Substitutions in an antibody Fv designed against 6-carboxy-5,6,7,8-tetrahydropterin synthase

The target was bacterial 6-carboxy-5,6,7,8-tetrahydropterin synthase, with this sequence: MSLSTTSEIRVTRVVDFCAAHRYHSDALSEEENARLFGKCHRPHGHGHNYRLEVTVGGPVDPITGMVINLADLDRILREQVIDQLDHSFLNHDIDHFAAVVPTTENIVLWLVDMLEPVLGAIGVSLRHLRLHESDTLFAEVEL

The starting Fv, its heavy chain (HC) and light chain (LC) each numbered sequentially, was: VH: EVQLVESGGGLVQPGGSLRLSCAASGYNIKHYAINWVRQAPGKGLEWMGWIIAAGGYAIYADSVKGRFTFSLDTSKSTAYLQMNSLRAEDTAVYYCARINKKKKRSYWGQGTLVTVSS VL: DIQMTQSPSSLSASVGDRVTITCKASQNIGFLLAWYQQKPGKAPKALIYSFNSLESGVPYRFSGSGSGTDFTLTISSLQPEDFATYYCQQSFDKTSTFGQGTKVEIK

The predicted pose of the binder on its target:
Amino acid sequence: MSLSTTSEIRVTRVVDFCAAHRYHSDALSEEENARLFGKCHRPHGHGHNYRLEVTVGGPVDPITGMVINLADLDRILREQVIDQLDHSFLNHDIDHFAAVVPTTENIVLWLVDMLEPVLGAIGVSLRHLRLHESDTLFAEVEL
Amino acid sequence: EVQLVESGGGLVQPGGSLRLSCAASGYNIKHYAINWVRQAPGKGLEWMGWIIAAGGYAIYADSVKGRFTFSLDTSKSTAYLQMNSLRAEDTAVYYCARINKKKKRSYWGQGTLVTVSS
Amino acid sequence: DIQMTQSPSSLSASVGDRVTITCKASQNIGFLLAWYQQKPGKAPKALIYSFNSLESGVPYRFSGSGSGTDFTLTISSLQPEDFATYYCQQSFDKTSTFGQGTKVEIK
């Protein structure tokens, strides 16, 4: 990458939410689900305090001095992430996760799909997501 | 703005088949389930089931299992309801809807009438 | 499927009356209950989600209460535009079943 030719600056916003989930796949027998997912397969689910780091990139606007208006970014994250995921049971509350196992990895992939077009529509690119399931476990994607 | 528009309703004979369409706009149908709900004349709402894009995963109400099939064409932003072996009691207005399970707003089509009669 | 039973099936009321409609689930559904209003020839309109939270633009005369298996929709002072049929809907499991409806008619 040549920063001298594009003048891209990255801005990261961090948001927190809590959610519960269960690891289960209809493609597996009950014995296979129990063996593969262990404690994560328990029928009543379990929860985490997630921390999401969202990095966007773009040029600094010469009039405003901003890559993105932080009020717009905060609104997008509230609408697309917090309002959907916070205080949810992912397997039941998020239609996608009725069929897809709601692992940290799959949640990151779902977030990319939700955020990328909305951010692109206002002139910035989603560059990186990191989702912490705990202080010691995260999944991330570079874009 | 989110819009759902049903089409394909009409008169069909008992034992016949009919395919309904639900054209969605203003959002990406990959992200939300499409529900099918019907309402017989003078009766209440009957939830029929829903489908999501992930693997074509679908849940059917007991009353329609085996005779009705949901499908999606995400490239056309359209959901389909295939109805087979139609009976007089299937006469109803058929709605497609994005039904809110949390704070997200629910959206409904205008409905399309299916009449099953000799 | 979870069965949702509404009471009454119909009622007659005057403008200004307090109206109460109940909905009973065949099993515990927690708080995952919505209320809809439907006028003849129209698609249903969502009023309340998560048993007691009003949709944007819905007048404060509408309220919801209850939990578990027993839920109530209340209209504190009935207005002319409130004559309609009302439905409850559960979203607890992968299904989204409706009650049979309650018709509110002018007395």
């Amino acid at each position: 990458m040549s920063l001298s030719t594009t003048s891209e600056i990255r801005v990261t916003r961090v948001v927190d939410f809590c959610a519960a989930h269960r690891y289960h796949s209809d493609a597996l027998s009950e014995e296979e689900n129990a063996r593969l997912f262990g404690k994560c397969h328990r029928p009543h689910g379990h929860g985490h305090n997630y921390r999401l780091e969202v990095t966007v990139g773009g040029p600094v606007d010469p009039i405003t001095g901003m890559v993105i208006n932080l009020a717009d970014l905060d609104r997008i994250l509230r609408e697309q992430v917090i309002d959907q995921l916070d205080h949810s049971f992912l397997n039941h509350d998020i239609d996608h996760f009725a069929a897809v196992v709601p692992t940290t990895e799959n949640i990151v992939l779902w977030l990319v799909d939700m955020l990328e077009p909305v951010l692109g529509a206002i002139g910035v690119s989603l560059r990186h997501l990191r989702l912490h399931e705990s202080d010691t476990l995260f999944a991330e994607v570079e874009l | 703005e989110v819009q759902l528009v049903e089409s394909g309703g009409g008169l069909v004979q008992p034992g016949g088949s009919l395919r309904l369409s639900c054209a969605a706009s203003g959002y990406n149908i990959k992200h939300y389930a499409i529900n099918w709900v019907r309402q017989a004349p003078g009766k209440g709402l009957e939830w029929m089931g829903w489908i999501i894009a992930a693997g074509g995963y679908a849940i059917y109400a007991d009353s329609v299992k085996g005779r009705f099939t949901f499908s999606l064409d995400t490239s056309k932003s359209t959901a389909y309801l295939q109805m087979n072996s139609l009976r007089a009691e299937d006469t109803a207005v058929y709605y497609c809807a994005r039904i809110n399970k949390k704070k997200k707003r629910s959206y409904w089509g205008q409905g399309t009438l299916v009449t099953v009669s000799s | 499927d979870i069965q949702m039973t509404q009471s009454p099936s119909s009622l007659s009321a005057s403008v200004g009356d307090r109206v109460t409609i109940t909905c009973k689930a065949s099993q515990n559904i927690g708080f995952l209950l919505a209320w809809y209003q439907q006028k003849p020839g129209k698609a249903p309109k969502a009023l309340i989600y998560s048993f007691n939270s009003l949709e944007s633009g819905v007048p404060y005369r509408f309220s919801g209460s209850g939990s578990g298996t027993d839920f109530t929709l209340t209209i504190s002072s009935l207005q002319p535009e409130d004559f309609a049929t009302y439905y409850c809907q559960q979203s607890f499991d992968k299904t989204s079943t409706f009650g049979q409806g309650t018709k509110v008619e002018i007395k």

All structures and outcomes were computed rather than measured, with each effect judged by comparing predicted interfaces.

The first variant carried HC Lys104Tyr in CDR-H3, where the lysine rested against target Gln84. In terms of predicted binding, the substitution left the Fv on par with the running best, at that point the starting design. The tyrosine also lay against Gln84, so a ring could apparently stand in for the lysine's aliphatic stem without adding anything. The lysine was kept.

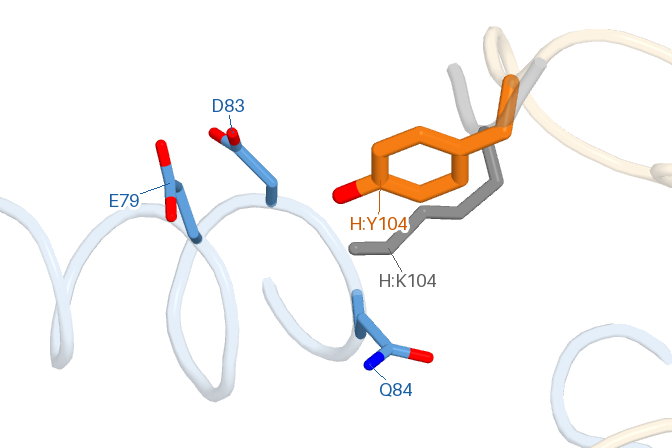
HC Lys104Tyr near target Glu79, Asp83 and Gln84, with the old side chain in gray, the new one in orange and target residues in blue. Each close-up shows one of several predicted models, with close polar atoms joined by dashes; a bond that most other predictions lack is treated as absent in the text.

HC Ala33Pro changed a CDR-H1 residue that touched target Asp95 and hydrogen-bonded to it through the backbone. The substitution was predicted to hurt binding severely and was dropped. The Fv could no longer be placed on the target with any confidence. Proline has no amide hydrogen to donate and restricts the main chain, so it probably removed the bond to Asp95 and may have distorted the loop.

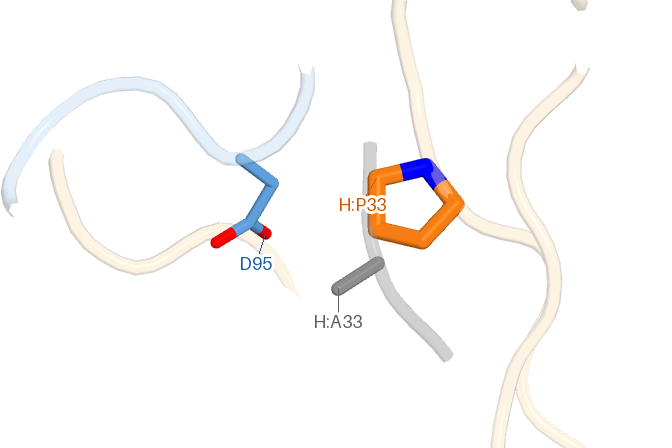
HC Ala33Pro beside target Asp95.

HC Tyr57Ile replaced a CDR-H2 ring that lay across target Ala98 and Ala99. This variant was expected to bind more weakly than the running best and was set aside. Isoleucine reached only Ala99, which suggested that a short, branched hydrophobe could not cover the same stretch of helix as tyrosine.

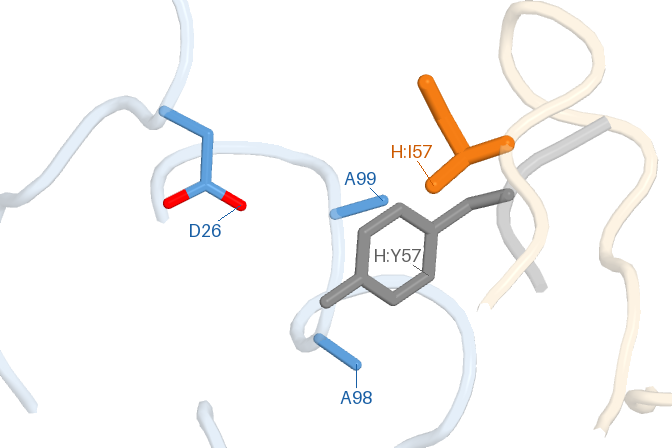
HC Tyr57Ile with target Asp26, Ala98 and Ala99.

LC Asp93Ser removed a negative charge from CDR-L3, at a residue with no consistent target contact. Binding-wise, the variant was unchanged in the prediction, and the aspartate stayed. Serine did not engage the target either, so the charge seemed to matter little there.

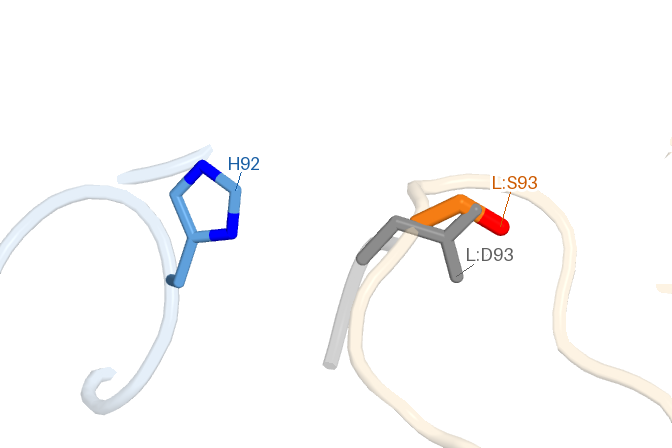
LC Asp93Ser near target His92.

HC Ala33Val enlarged the alanine that sat against target Asp95 and bonded to it through the backbone. Against the running best, computed binding was a tie, and the substitution was not adopted. Valine preserved both interactions. Nearby, HC His31 gained packing and hydrogen bonds with target His96, including one between the backbones, while HC Ile52 lost touch with His96. The gain and the loss may have offset each other.

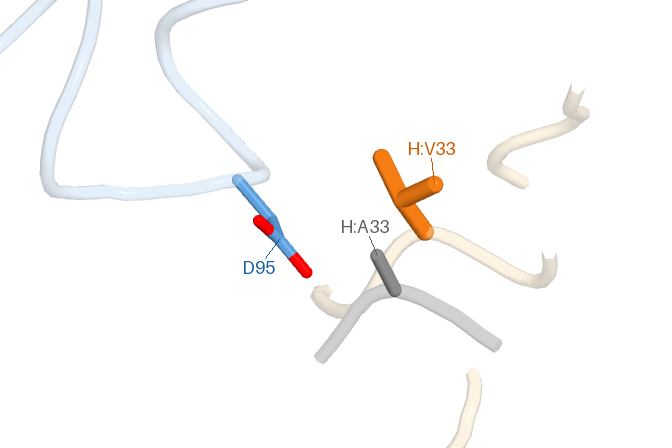
HC Ala33Val beside target Asp95.

HC Lys104Ser shortened the CDR-H3 side chain that leaned on target Gln84. The modelled binding was level with that of the running best, which remained in place. Serine made no lasting contact, and HC Lys102 exchanged its hydrogen bond to the backbone of target Asp86 for a salt bridge with target Asp93. Either the Gln84 contact was worth little or this rearrangement made up for it.

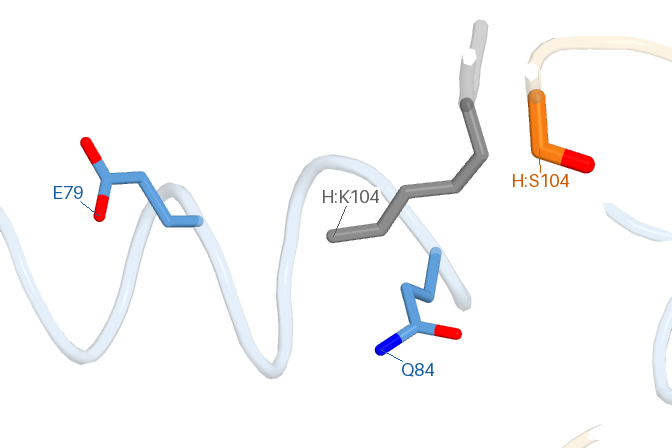
HC Lys104Ser with target Glu79 and Gln84.

LC Phe31Trp put a larger ring at a CDR-L1 position that had no stable contact with the target. It neither helped nor hurt predicted binding and was not retained. Tryptophan likewise found no partner, presumably because the position lay too far from the target.

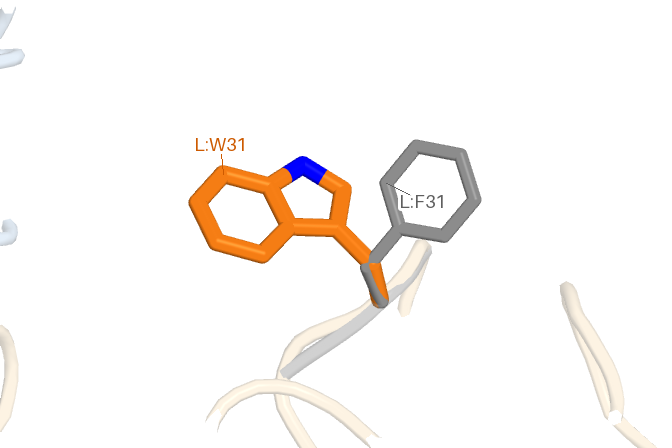
LC Phe31Trp, with the old binder superposed on the new pose and no target residue near enough to draw.

HC Tyr57Asn put a small amide in place of the ring covering target Ala98 and Ala99. This Fv was predicted to bind less strongly than the running best, so the tyrosine stayed. Like isoleucine, asparagine kept Ala99 and lost Ala98. A polar and a nonpolar replacement had now fared alike, pointing to reach more than polarity as the likely cause.

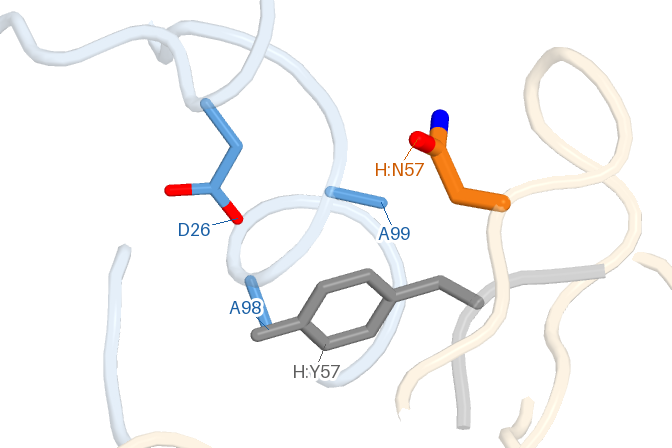
HC Tyr57Asn with target Asp26, Ala98 and Ala99.

HC Trp50Tyr reduced the size of a CDR-H2 aromatic that touched target Ala98. In computed binding the variant was essentially unchanged, and it was not carried forward. Tyrosine only grazed Ala98, and HC Ile52 no longer met target His96. Neither contact appeared to be critical in this setting.

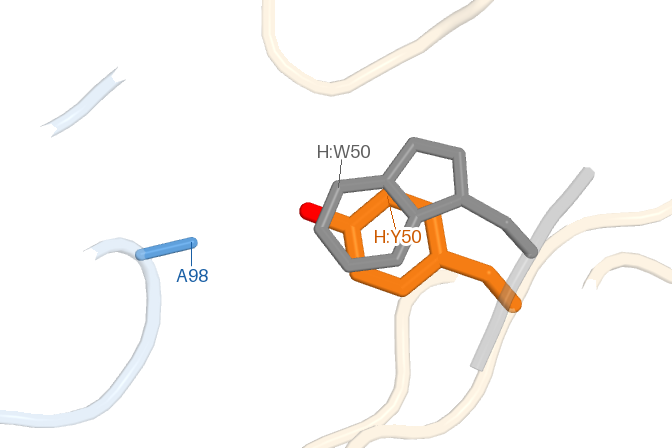
HC Trp50Tyr beside target Ala98.

LC Asp93Trp introduced a bulky aromatic where the CDR-L3 aspartate had no regular partner on the target. In predicted binding, the advantage went to the running best, which was kept. The tryptophan did reach target Phe89 and His92, so the contacts alone did not explain the result. Since serine had been tolerated, the added bulk was a likelier cause than the lost charge.

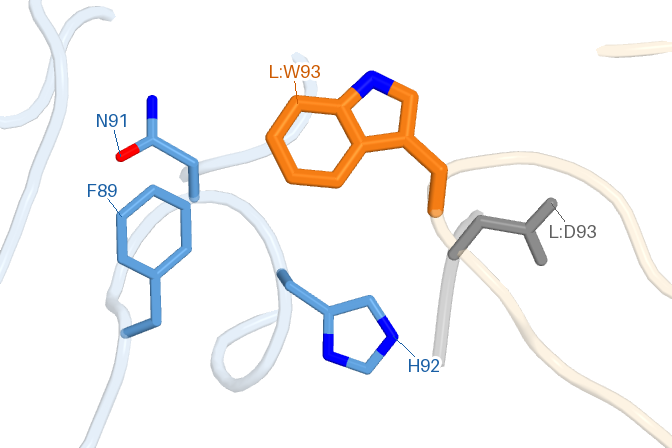
LC Asp93Trp with target Phe89, Asn91 and His92.

HC Lys102Tyr replaced a CDR-H3 lysine that hydrogen-bonded to the backbone of target Asp86 and lay against target Asp93. For binding, the substitution was predicted to make the Fv inferior to the running best, and it was discarded. Tyrosine bonded instead to the backbone of target His87 and touched target Ser88 and Asp93, while HC Tyr32 gained a hydrogen bond to target Gln84. These contacts probably failed to compensate for removing a positive charge near the aspartates.

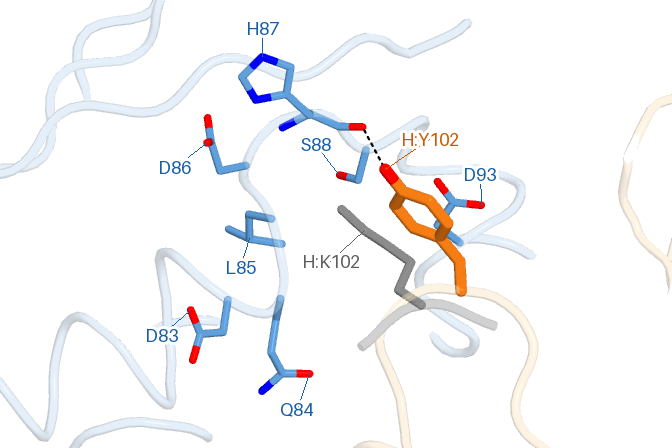
HC Lys102Tyr with target Asp83 through Ser88 and Asp93.

HC Ala33Lys placed a long, positively charged side chain on the residue that touched target Asp95 and bonded to it through the backbone. The substitution helped predicted binding, and the variant became the running best. Lysine kept both interactions, HC His31 gained packing and hydrogen bonds with target His96, and HC Trp50 lost contact with target Ala98. Valine had produced the same His31 contacts without a benefit, so they were unlikely to be the whole explanation. Lysine may have added attraction to Asp95, although no salt bridge appeared, and unlike valine it did not cost HC Ile52 its contact with His96.

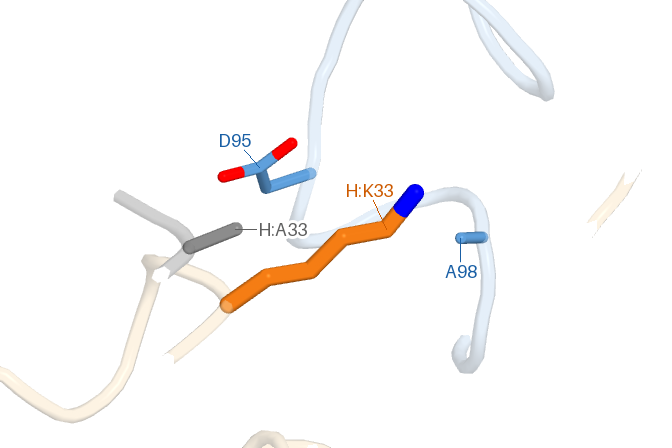
HC Ala33Lys with target Asp95 and Ala98.

HC Lys104Gln was made on the design carrying HC Lys33, in which Lys104 both touched target Gln84 and hydrogen-bonded to it. This variant was expected to bind more strongly than the running best and took its place. Glutamine made no persistent target contact, leaving the gain unexplained by the interface. Less crowding of charge in the lysine-rich loop was one possibility, but neutral tyrosine and serine had only tied, so any such effect would have depended on glutamine itself or on the new background.

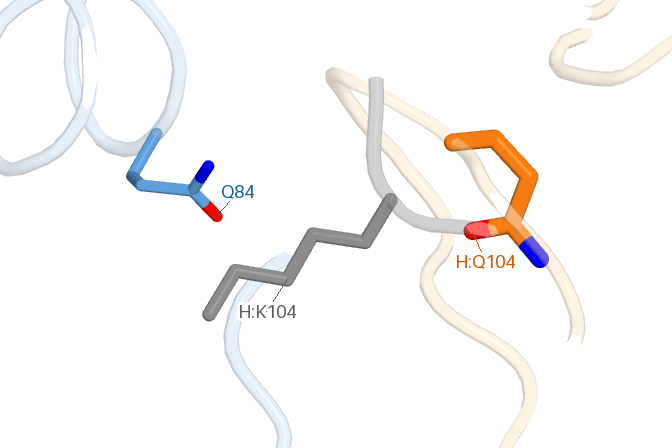
HC Lys104Gln beside target Gln84.

HC His31Met altered a CDR-H1 residue that was by then nestled among target His96, Trp110, Asp113 and Met114. It hydrogen-bonded to His96 and Asp113 and also shared a backbone-to-backbone bond with His96. The variant's modelled binding was impaired, and the histidine was retained. Methionine still lay against Trp110, Asp113 and Met114 but made none of the hydrogen bonds, and both it and HC Ala54 lost contact with His96. The site seemed to need the polar ring as well as a side chain that filled the space.

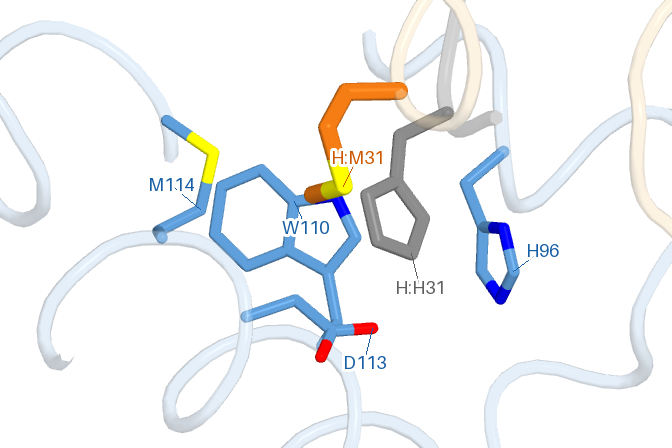
HC His31Met with target His96, Trp110, Asp113 and Met114.

HC Lys101Arg exchanged one basic residue for another in CDR-H3, where the lysine hydrogen-bonded to the backbone of target His92. The variant tied with the running best in predicted binding, and the lysine stayed. Arginine made the same bond, suggesting that either long, positive donor could serve.

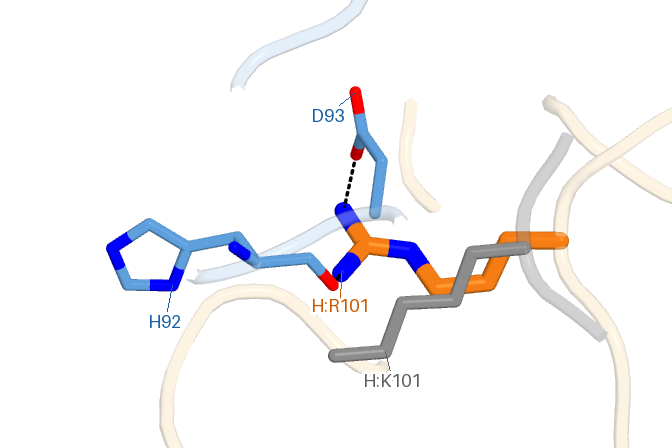
HC Lys101Arg with target His92 and Asp93.

HC Tyr57Arg replaced the CDR-H2 tyrosine, which in the running best hydrogen-bonded to target Asp26 and touched both Asp26 and target Ala99. In terms of predicted binding, the substitution made the Fv superior to the running best, and it was adopted. Arginine formed a salt bridge with Asp26, hydrogen-bonded to the backbone of target Ala98 and stayed against Ala99, while LC Lys94 lost its own salt bridge with Asp26. Arginine probably combined the reach that isoleucine and asparagine lacked with a charge suited to the aspartate.

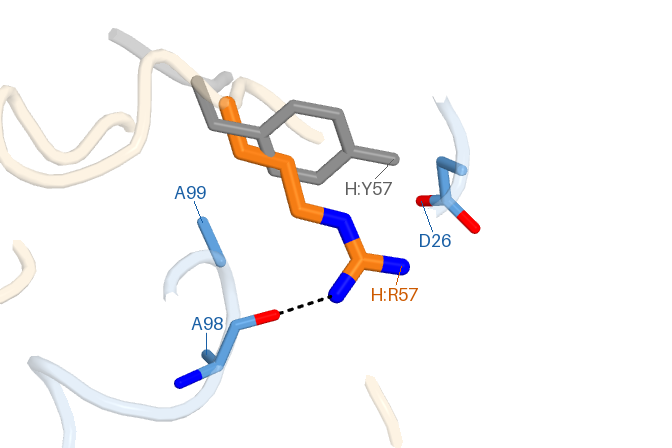
HC Tyr57Arg with target Asp26, Ala98 and Ala99.

The best design overall carried HC Ala33Lys, Tyr57Arg and Lys104Gln. Its interface was modelled with confidence, and its predicted binding was far better than that of the starting Fv. Its sequence was: VH: EVQLVESGGGLVQPGGSLRLSCAASGYNIKHYKINWVRQAPGKGLEWMGWIIAAGGRAIYADSVKGRFTFSLDTSKSTAYLQMNSLRAEDTAVYYCARINKKKQRSYWGQGTLVTVSS VL: DIQMTQSPSSLSASVGDRVTITCKASQNIGFLLAWYQQKPGKAPKALIYSFNSLESGVPYRFSGSGSGTDFTLTISSLQPEDFATYYCQQSFDKTSTFGQGTKVEIK

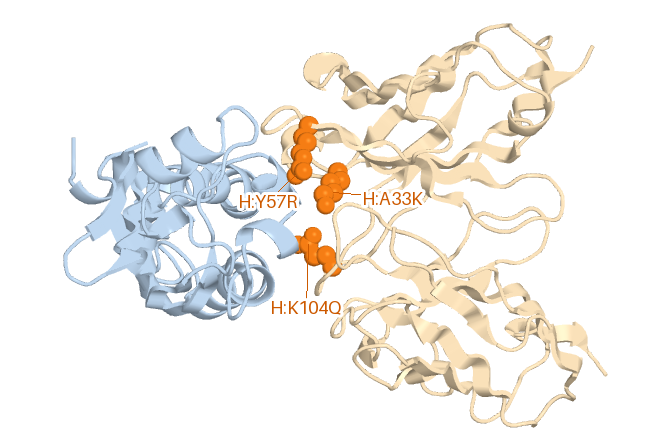
The whole final complex, with the target in pale blue, the binder in pale orange and the side chains that differ from the start as orange spheres.

Taken together, the predictions favored an interface carried by the HC loops, with long, basic side chains facing the target's aspartates and exposed backbone. In CDR-H1, they favored histidine at HC 31, bonding to target His96 and Asp113 while resting against Trp110 and Met114. HC 33 appeared to need a backbone able to bond to target Asp95, and lysine was the best side chain tried there. In CDR-H2, HC Ile52 and Ala54 supplied packing around target His96, and HC 57 did best with an arginine spanning target Asp26, Ala98 and Ala99.

In CDR-H3, the predictions accepted lysine or arginine at HC 101 for the backbone of target His92, and preferred lysine at HC 102 among target Asp86, Ser88 and Asp93. HC Lys103, which was never varied, formed a salt bridge with target Asp83 in the final model. Positive charge was not favored everywhere: HC 104 did best as a neutral glutamine, which touched target Gln84 in the final model. The predictions argued most strongly against proline at HC 33, and also against shorter side chains at HC 57, methionine at HC 31, tyrosine at HC 102 and tryptophan at LC 93, even though the last two brought new contacts.